Q: The target is a SnoaL-like domain-containing protein from bacteria, and the binder is a 75-residue minibinder. No measured affinities back up what follows: the structures and the rankings alike are computed predictions.
Target sequence: MQKNDNATQVINQMFKAFKTGNTSELLKTISEDSLWIYKGPEELPYTGEYKGKKGVESFITGISAYVEVLDFQIFKIVSDGETVFVSGLEKQRIKSNDKILEQKWVQIYTVKDGLITSMEEFADTAYALELFQSKAQHS
Starting binder sequence: DAEKYRQIMKLAQKFRELRKEMNSENPSLKKMKKILKEMREMVEEIPLTKKEYRILKKLVKNYEEMVEEIEEAQQ

A model of the two together, with the target as the first chain:
């Protein structure tokens, strides 16, 4: 195994656990002092900073409170030392108004000593907010 | 419906307020416990489905545990 792929292997392990709903295995990849950041307007329900394993768990659980994930695709994973860039696509049904949000995203991870110490996510949050604030079909 | 959505988004705002306080340089236990109380009350007031209730209760419990850890560290 190449040394420079260790960070990518941790990210792959985390995504495998995420896709299978195995929260216990996912949290094993997260450092105790990790910082996960979703960048966006405060009106989005999941915007902000999430510290530690419980913060990461709360971020993931919070997504389930607001949306149903219909599709989740990883397009590319590129590492440079401790930094790992991931691009992908998500498709979600917004539970409160049944709107379908489909958007590409980029996540930037830092991996140290075999654990994820940070994640920062970027997406078209203006579009996401527009859909979250839309009226339901029946109203 | 629109009213339920508005209530859930207000609850999400409380989650964000708690995260900001927990992540501040010197978090206030009094403020955090007040926000937790409000979050618990809101979860009981919003007309949630059984599944939605279970998810939001789990979130509130996670935040309660994080605040307990901060309280223990501040002793």
């Amino acid at each position: 195994m190449q040394k420079n792929d260790n960070a990518t292997q941790v990210i792959n392990q985390m995504f495998k656990a995420f896709k299978t709903g195995n929260t216990s295995e996912l949290l094993k990849t997260i450092s105790e002092d990790s910082l996960w950041i979703y960048k966006g307007p405060e009106e989005l329900p999941y915007t902000g900073e999430y510290k530690g394993k419980k913060g990461v768990e709360s971020f993931i659980t919070g997504i389930s409170a607001y949306v149903e994930v219909l599709d989740f695709q990883i397009f590319k994973i590129v590492s440079d030392g401790e930094t790992v860039f991931v691009s992908g696509l998500e498709k979600q049904r917004i539970k409160s108004n049944d709107k379908i949000l489909e958007q590409k995203w980029v996540q930037i991870y830092t991996v140290k000593d075999g654990l994820i110490t940070s994640m920062e996510e970027f997406a078209d949050t203006a579009y996401a907010l527009e859909l979250f604030q839309s009226k339901a079909q029946h109203s | 419906d629109a009213e339920k959505y508005r209530q859930i988004m207000k609850l999400a705002q409380k989650f964000r307020e708690l995260r900001k306080e927990m992540n501040s340089e010197n978090p206030s236990l009094k403020k955090m416990k007040k926000i937790l109380k409000e979050m618990r009350e809101m979860v009981e007031e919003i007309p949630l489905t059984k599944k939605e209730y279970r998810i939001l209760k789990k979130l509130v419990k996670n935040y309660e545990e994080m605040v307990e850890e901060i309280e223990e560290a501040q002793q």
The first edit is Leu29→Glu, in the binder's second helix. How does it compare with the starting design?

A: It ranks higher, so Leu29→Glu is carried forward and this variant becomes the incumbent. Neither the old leucine nor the new glutamate has a steady contact with the target. The one gain is elsewhere, where the binder's Asn62 now hydrogen-bonds to the target's Ser58, while Ile55 loses its packing on the target's Ser64. These contacts don't really explain the improvement. A charged side chain may simply suit a position away from the interface better than a greasy one.

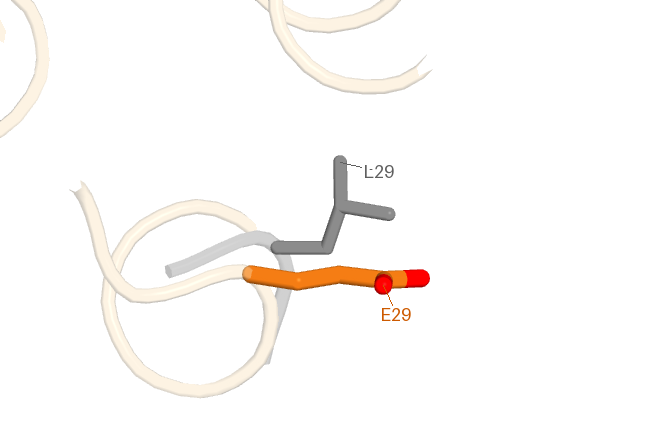
Close-up of Leu29→Glu, with the old side chain in gray and the new one in orange; the target's residues, blue in these close-ups, are all too far away to be drawn. These views use one predicted model apiece and draw its polar contacts as dashes; the text follows the consensus of the predictions, so the two can differ.

Q: Next, three edits together: Arg19→Lys in helix 1, with Leu59→Met and Tyr63→Trp in helix 3.

A: This variant is expected to reduce affinity by a wide margin, and the incumbent stays. In the incumbent, Arg19 hydrogen-bonds to the backbone of the target's Thr47 and to Tyr50, and also packs against that tyrosine. Leu59 rests on Ser58, Thr61 and Gly62, and Tyr63 on Ser58. The model of the new complex is too uncertain to show what replaces those contacts. Lysine keeps arginine's positive charge but has fewer ways to hydrogen-bond, which may contribute, though the three edits can't be separated.

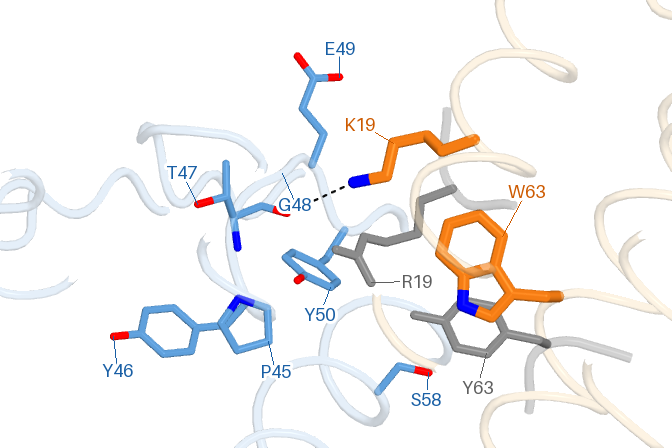
Close-up of Arg19→Lys and Tyr63→Trp, with the target's Pro45, Tyr46, Thr47, Gly48, Glu49, Tyr50 and Ser58.

Q: What about Lys20→Glu, near the end of helix 1?

A: It scores below the incumbent, which is kept. Lys20 forms a salt bridge with the target's Glu42, and the edit puts a second negative charge there instead. Repulsion between the two glutamates is the likely cost. Asn62 also loses its hydrogen bond to the target's Ser58. Glu69 gains a salt bridge with the target's Lys54, but that evidently doesn't make up the difference in the prediction.

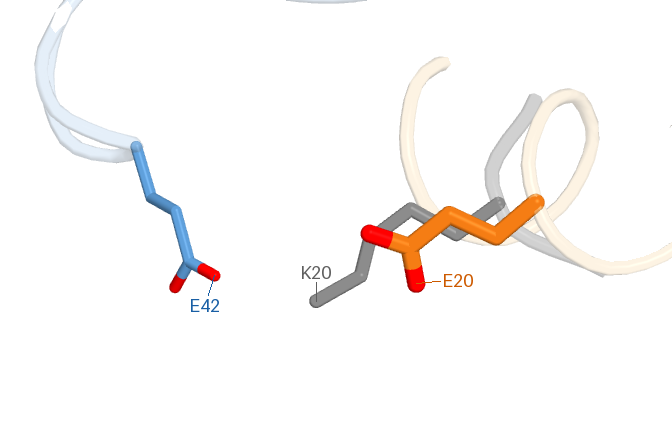
Close-up of Lys20→Glu beside the target's Glu42.

Q: Ile8→Val, also in helix 1, trims a side chain by one carbon. Where does that land?

A: Level with the incumbent, which therefore stays. Ile8 makes only light contact with the target's Ala65 and Tyr66, and the valine packs on Tyr66. Both side chains are branched and nonpolar, so the similar ranking probably reflects how little the chemistry changes.

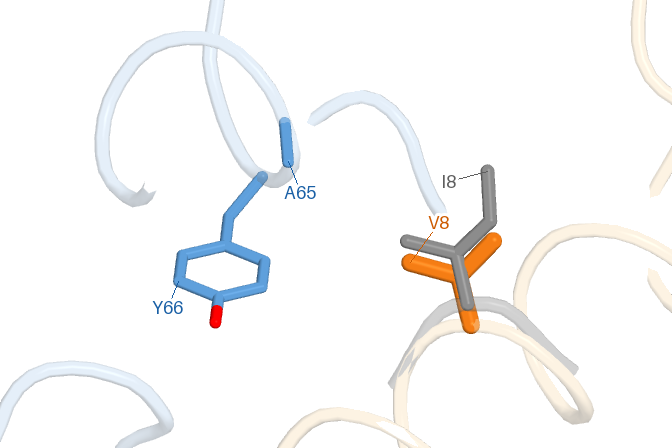
Close-up of Ile8→Val, with the target's Ala65 and Tyr66.

Q: Another set of three: Ala12→Arg in helix 1, with Ile55→Val and Leu59→Trp in helix 3.

A: It underperforms badly in silico, and the incumbent holds. Ala12 is a small residue packed against the target's Pro45 and Tyr66. Ile55 lightly touches Thr61, Ser64 and Ala65, while Leu59 covers Ser58, Thr61 and Gly62. No trustworthy placement emerges for the edited binder, so its new contacts can't be read. Swapping a small alanine for a long, charged arginine in a close-packed spot is a plausible problem, but the blame can't be assigned among the three.

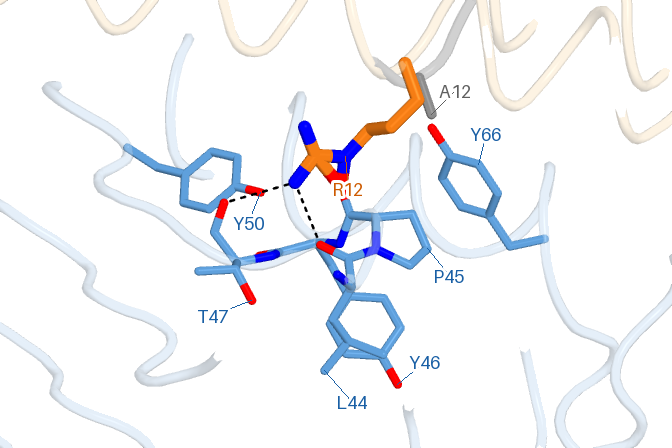
Close-up of Ala12→Arg, with the target's Leu44, Pro45, Tyr46, Thr47, Tyr50 and Tyr66.

Q: And Phe15→Leu and Lys20→Tyr in helix 1, combined with Leu59→Tyr in helix 3?

A: This one ranks far lower, leaving the incumbent in place. Phe15 has only slight contact with the target's Tyr66, whereas Lys20 has its salt bridge with Glu42 and Leu59 its packing on Ser58, Thr61 and Gly62. The predicted complex is again uncertain. Tyrosine can't supply the positive charge that lysine offers Glu42, which may account for part of the loss; the rest stays unresolved.

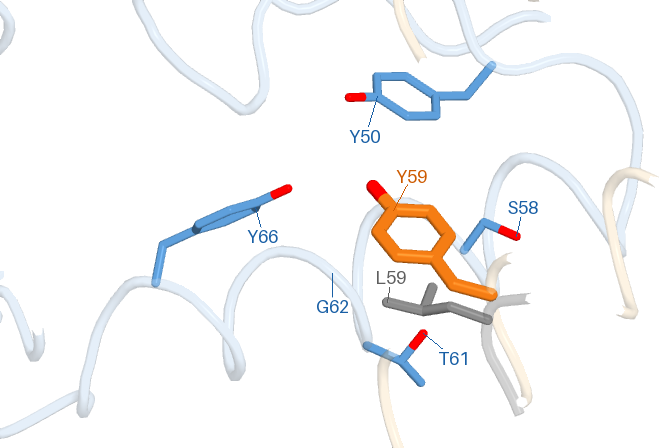
Close-up of Leu59→Tyr, with the target's Tyr50, Ser58, Thr61, Gly62 and Tyr66.

Q: Now a single edit in helix 3: Leu56→Asp.

A: A large drop in affinity is expected, so the incumbent remains. Leu56 grazes the target's Ala65; the aspartate makes no steady contact, and the binder is modelled in a different pose. A negative charge is poorly suited to a spot beside a nonpolar alanine, which may be why the original arrangement isn't kept.

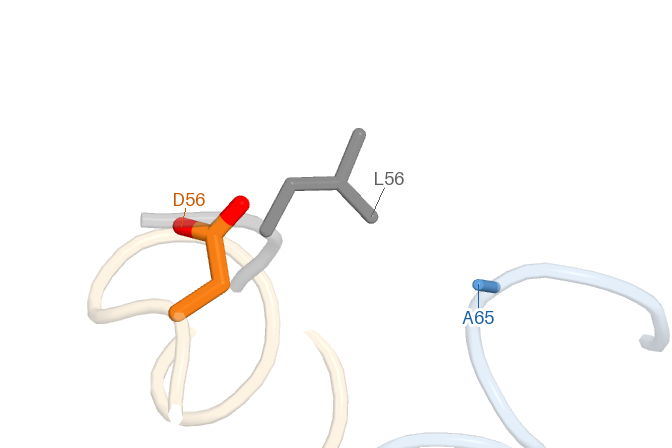
Close-up of Leu56→Asp near the target's Ala65.

Q: Ala12→Gly takes away a single methyl group in helix 1. Does that matter?

A: It is predicted to, since the variant scores below the incumbent and isn't adopted. Ala12 packs on the target's Pro45 and Tyr66, and glycine only skims them. Losing that small nonpolar contact is the simplest explanation.

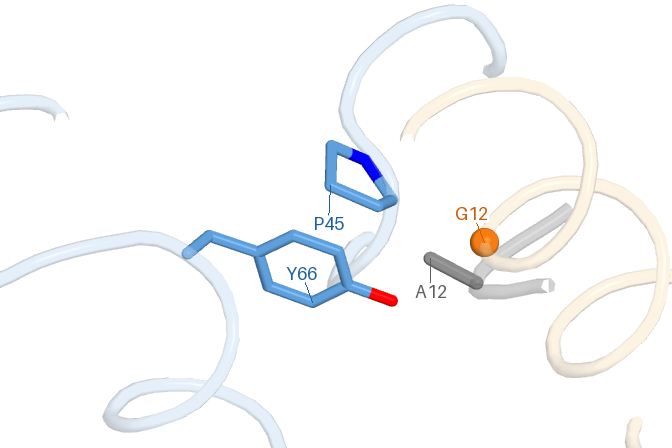
Close-up of Ala12→Gly, with the target's Pro45 and Tyr66.

Q: Consider Met9→Leu and Asn23→Asp in helix 1 alongside Ile55→Met in helix 3.

A: The variant is far below the incumbent in the ranking, and nothing is carried forward. Leu9 still packs on the target's Pro45 but trades Phe132 for Tyr66, and Met55 packs on Thr61 and Ala65. At position 23, asparagine's hydrogen bond to the backbone of the target's Glu49 is gone. The aspartate gains a salt bridge with Lys51 but sits close to Glu49, whose like charge may offset that gain. Leu59 and Asn62 also lose contacts, with Gly62 and Ser58 respectively. Which edit does the damage is unknown.

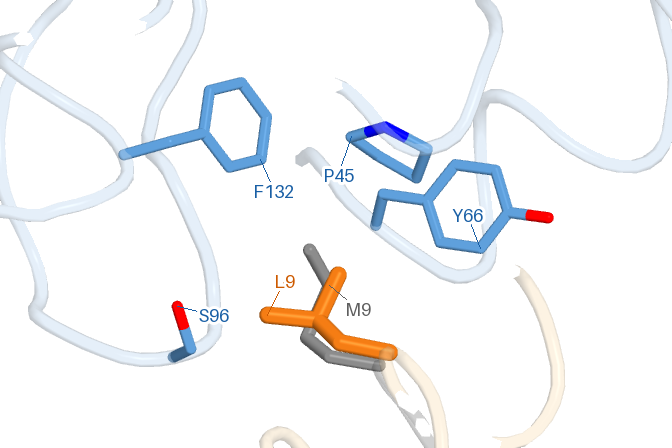
Close-up of Met9→Leu, with the target's Pro45, Tyr66, Ser96 and Phe132.

Q: How about Phe15→Leu, Arg16→Leu and Asn62→His together?

A: They are expected to reduce affinity greatly, and the incumbent stays. Arg16 hydrogen-bonds to the backbone of the target's Glu42 and packs on that residue, while Asn62 hydrogen-bonds to Glu57 and Ser58. Phe15 contributes little direct contact. The new pose isn't reliable enough to interpret. Leucine can neither hydrogen-bond through its side chain nor carry a charge, so the change at 16 is a reasonable suspect, though not an isolated one.

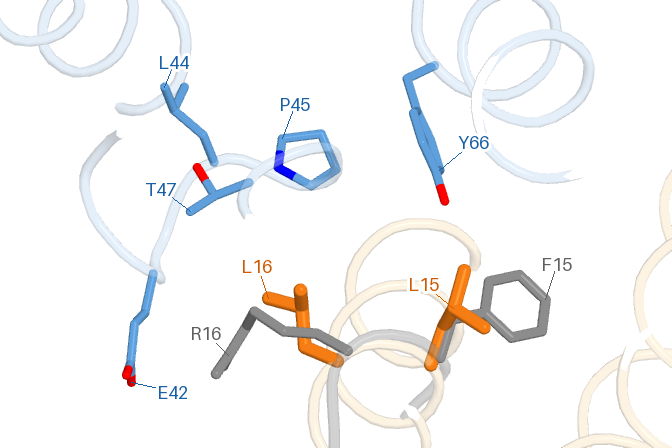
Close-up of Arg16→Leu and Phe15→Leu, with the variant laid onto the earlier design's pose and the target's Glu42, Leu44, Pro45, Thr47 and Tyr66 shown.

Q: Leu59→Val, on its own, in helix 3?

A: It outperforms the incumbent in silico and replaces it, so the design now carries Leu29→Glu and Leu59→Val. Valine keeps the packing on the target's Ser58 but gives up Thr61 and Gly62. Around it, Ile55 packs on Thr61, Leu56 on Ala65 and Asn62 on Lys54. There are losses too: Asn23's hydrogen bond to the backbone of Glu49, and Tyr63's packing on Ser58. The smaller side chain may let its neighbors sit closer to the target.

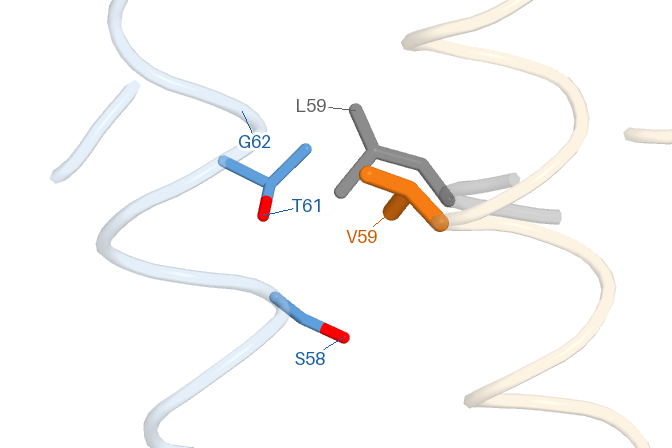
Close-up of Leu59→Val, with the target's Ser58, Thr61 and Gly62.

Q: Glu25→Lys reverses a charge in the loop after helix 1. What follows?

A: No real change: it ranks about even with the incumbent, which is kept. Neither side chain has a steady contact with the target, so a neutral result is unsurprising.

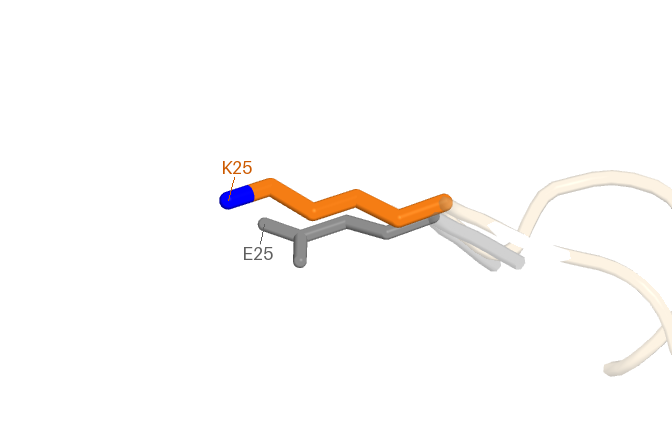
Close-up of Glu25→Lys, where no target residue is near enough to be drawn.

Q: Next come Ser28→Asp in that loop, and Lys58→Arg and Val59→Ala in helix 3.

A: Together they score far below the incumbent, which stands. Position 28 has no steady target contact before or after. Arg58 preserves the salt bridge with the target's Glu57 and packs on it as well. Ala59, however, scarcely reaches Ser58, where valine packs, and Asn62 loses its hydrogen bond to that same serine, although Tyr63 regains packing there. Alanine's smaller size could be part of the trouble, but no variant tests it alone.

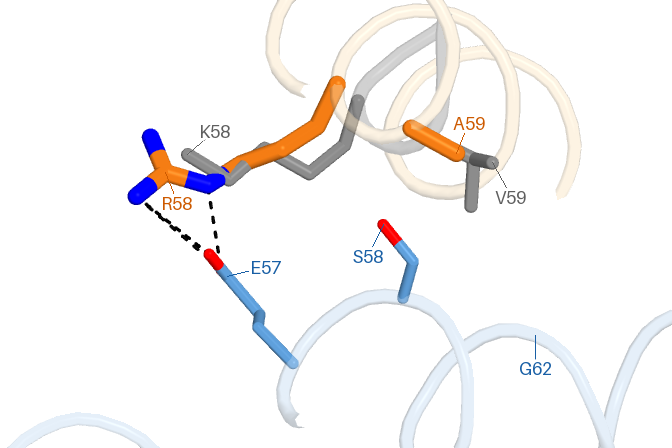
Close-up of Lys58→Arg and Val59→Ala, with the target's Glu57, Ser58 and Gly62.

Q: Lys58→Phe, by itself?

A: A much lower ranking, so it isn't adopted. The lysine's salt bridge with the target's Glu57 disappears, and the phenylalanine packs on Glu57 and Thr61. Ile55 and Tyr63 gain packing on Ser64 and Ser58, but Met9 loses Phe132, Val59 loses Ser58 and Asn62 loses Lys54. Giving up a charge pair for a nonpolar ring may be costly in this setting.

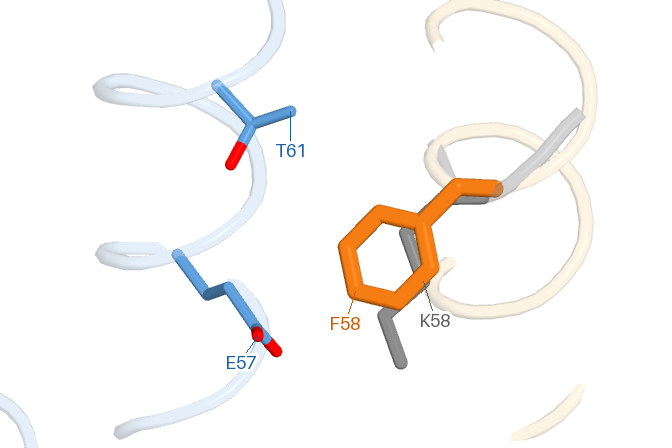
Close-up of Lys58→Phe, with the target's Glu57 and Thr61.

Q: Ala2→Ile and Lys20→Pro in helix 1, with Ile55→Val in helix 3?

A: This variant underperforms the incumbent in silico and is set aside. Ile2 just brushes the target's Ser96, and Val55 packs on Thr61 as isoleucine did. Pro20 has no steady contact, so the salt bridge with Glu42 is lost. Ile8 and Arg16 gain packing on Ala65 and Pro45. The missing charge pair is a likely contributor, but the edits arrive together.

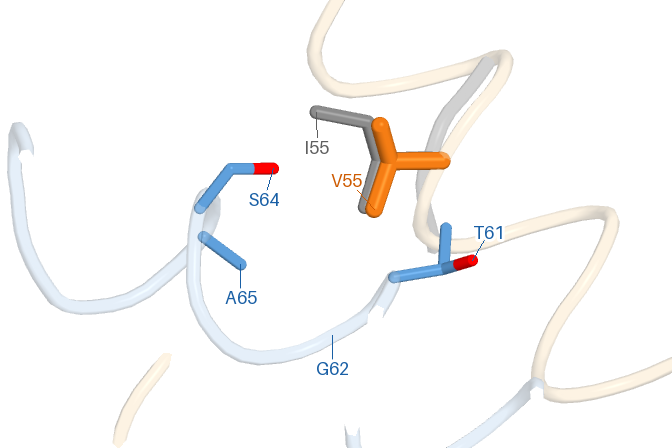
Close-up of Ile55→Val, with the target's Thr61, Gly62, Ser64 and Ala65.

Q: And Glu64→Thr, in helix 3?

A: It comes out roughly equal to the incumbent, which is retained. Position 64 has no steady target contact with either residue, in keeping with the flat result.

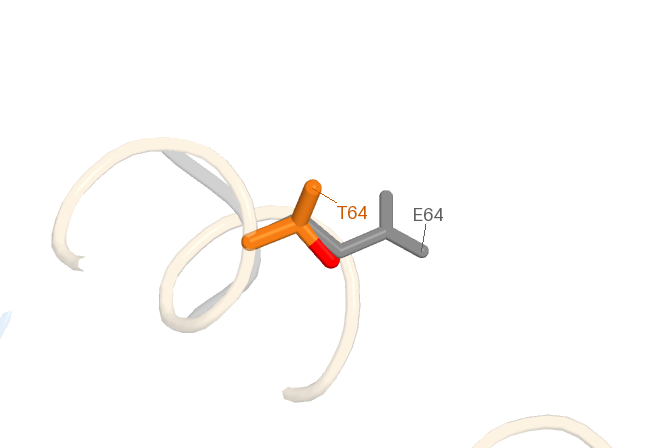
Close-up of Glu64→Thr, with no target residue close enough to be drawn.

Q: Glu69→Arg, toward the end of helix 3?

A: It is expected to reduce affinity, so the incumbent stays. Glu69 forms a salt bridge with the target's Lys54. The arginine has no steady contact, and nearby Glu65 loses its packing on Lys54 too. Two positive charges would tend to repel, which probably explains the loss.

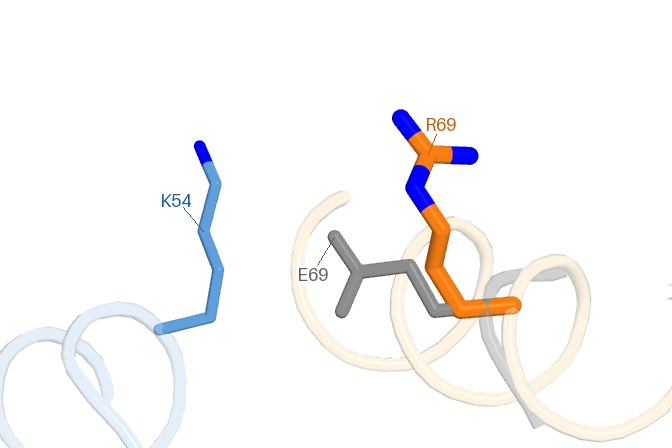
Close-up of Glu69→Arg near the target's Lys54.

Q: What happens when Met39→Ser in helix 2 joins Lys58→Phe and Glu64→Thr in helix 3?

A: The trio ranks above the incumbent and takes its place, adding all three edits to Leu29→Glu and Leu59→Val. Phe58 again swaps the salt bridge for packing on the target's Glu57 and Thr61. This time Arg16 gains hydrogen bonds to Thr47, both its side chain and its backbone, and Ile55 packs on Ser64. Positions 39 and 64 have no steady target contact. Lys58→Phe alone ranks far lower and Glu64→Thr alone is neutral, so the gain depends on Met39→Ser or on the combination. The contacts don't settle which.

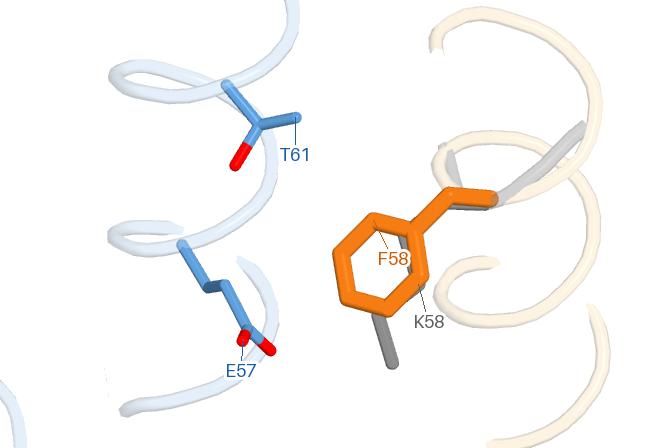
Close-up of Lys58→Phe in the three-edit variant, with the target's Glu57 and Thr61.

Q: Then Arg16→Tyr in helix 1, with Val59→Ser and Glu69→Asp in helix 3?

A: Its predicted affinity is far weaker, and the incumbent is unchanged. Arg16 hydrogen-bonds to the backbone of the target's Glu42, Leu44 and Thr47 and to Thr47's side chain. Val59 packs on Ser58, and Glu69 pairs with Lys54. The new complex can't be modelled with confidence. Tyrosine lacks arginine's charge and much of its hydrogen-bonding capacity, a possible cause that the other two edits leave unproven.

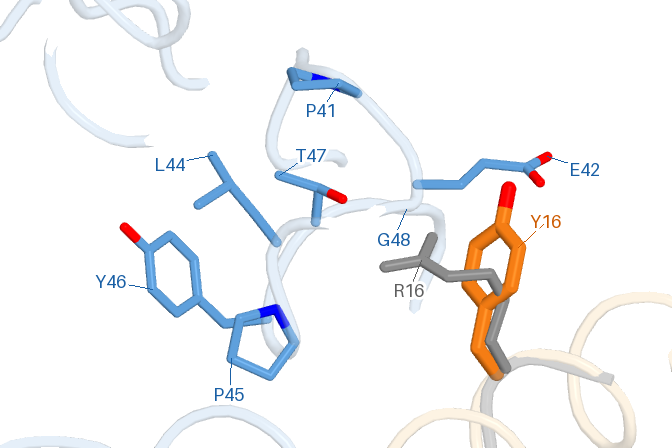
Close-up of Arg16→Tyr, with the variant laid onto the earlier design's pose and the target's Pro41, Glu42, Leu44, Pro45, Tyr46, Thr47 and Gly48 shown.

Q: Which design is best overall?

A: The one carrying Leu29→Glu, Met39→Ser, Lys58→Phe, Leu59→Val and Glu64→Thr. It ranks far above the starting design, and its interface is modelled with confidence.
Final binder sequence: DAEKYRQIMKLAQKFRELRKEMNSENPSEKKMKKILKESREMVEEIPLTKKEYRILKFVVKNYTEMVEEIEEAQQ

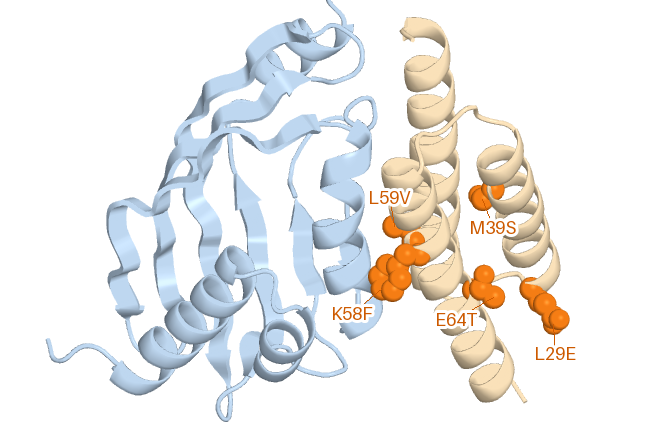
The whole final complex, with the target in pale blue, the binder in pale orange and the side chains that differ from the start as orange spheres.

Q: So what does this target want from a binder?

A: The predictions favor two helices sharing the work, the first and the third. On helix 1, Tyr5, Ile8, Met9 and Ala12 offer mostly nonpolar surface to the target's Pro45, Tyr66, Ser96 and Phe132. Position 8 tolerates valine, while position 12 favors alanine over glycine; arginine there appears only in a failing group. Arg16 and Arg19 hydrogen-bond along the target's stretch from Glu42 to Tyr50, and every variant replacing either ranks far lower, though always with other edits present. Lys20 should stay positive to pair with Glu42, since glutamate alone is predicted to hurt.

On helix 3, nonpolar side chains suit positions 55 and 56, and aspartate at 56 is strongly disfavored. Position 59 prefers valine to leucine; larger or smaller replacements appear only in losing groups. Asn62 serves Glu57 and Ser58, while Glu65 and Glu69 answer Lys54, so a positive charge at 69 is best avoided. Position 58 depends on context: phenylalanine fails alone but features in the best design.

Away from the interface, the predictions are more permissive. Changes at 25 and 64 are neutral, and glutamate at 29 helps for reasons the contacts don't reveal. Serine at 39 may help too, but it is never tested alone.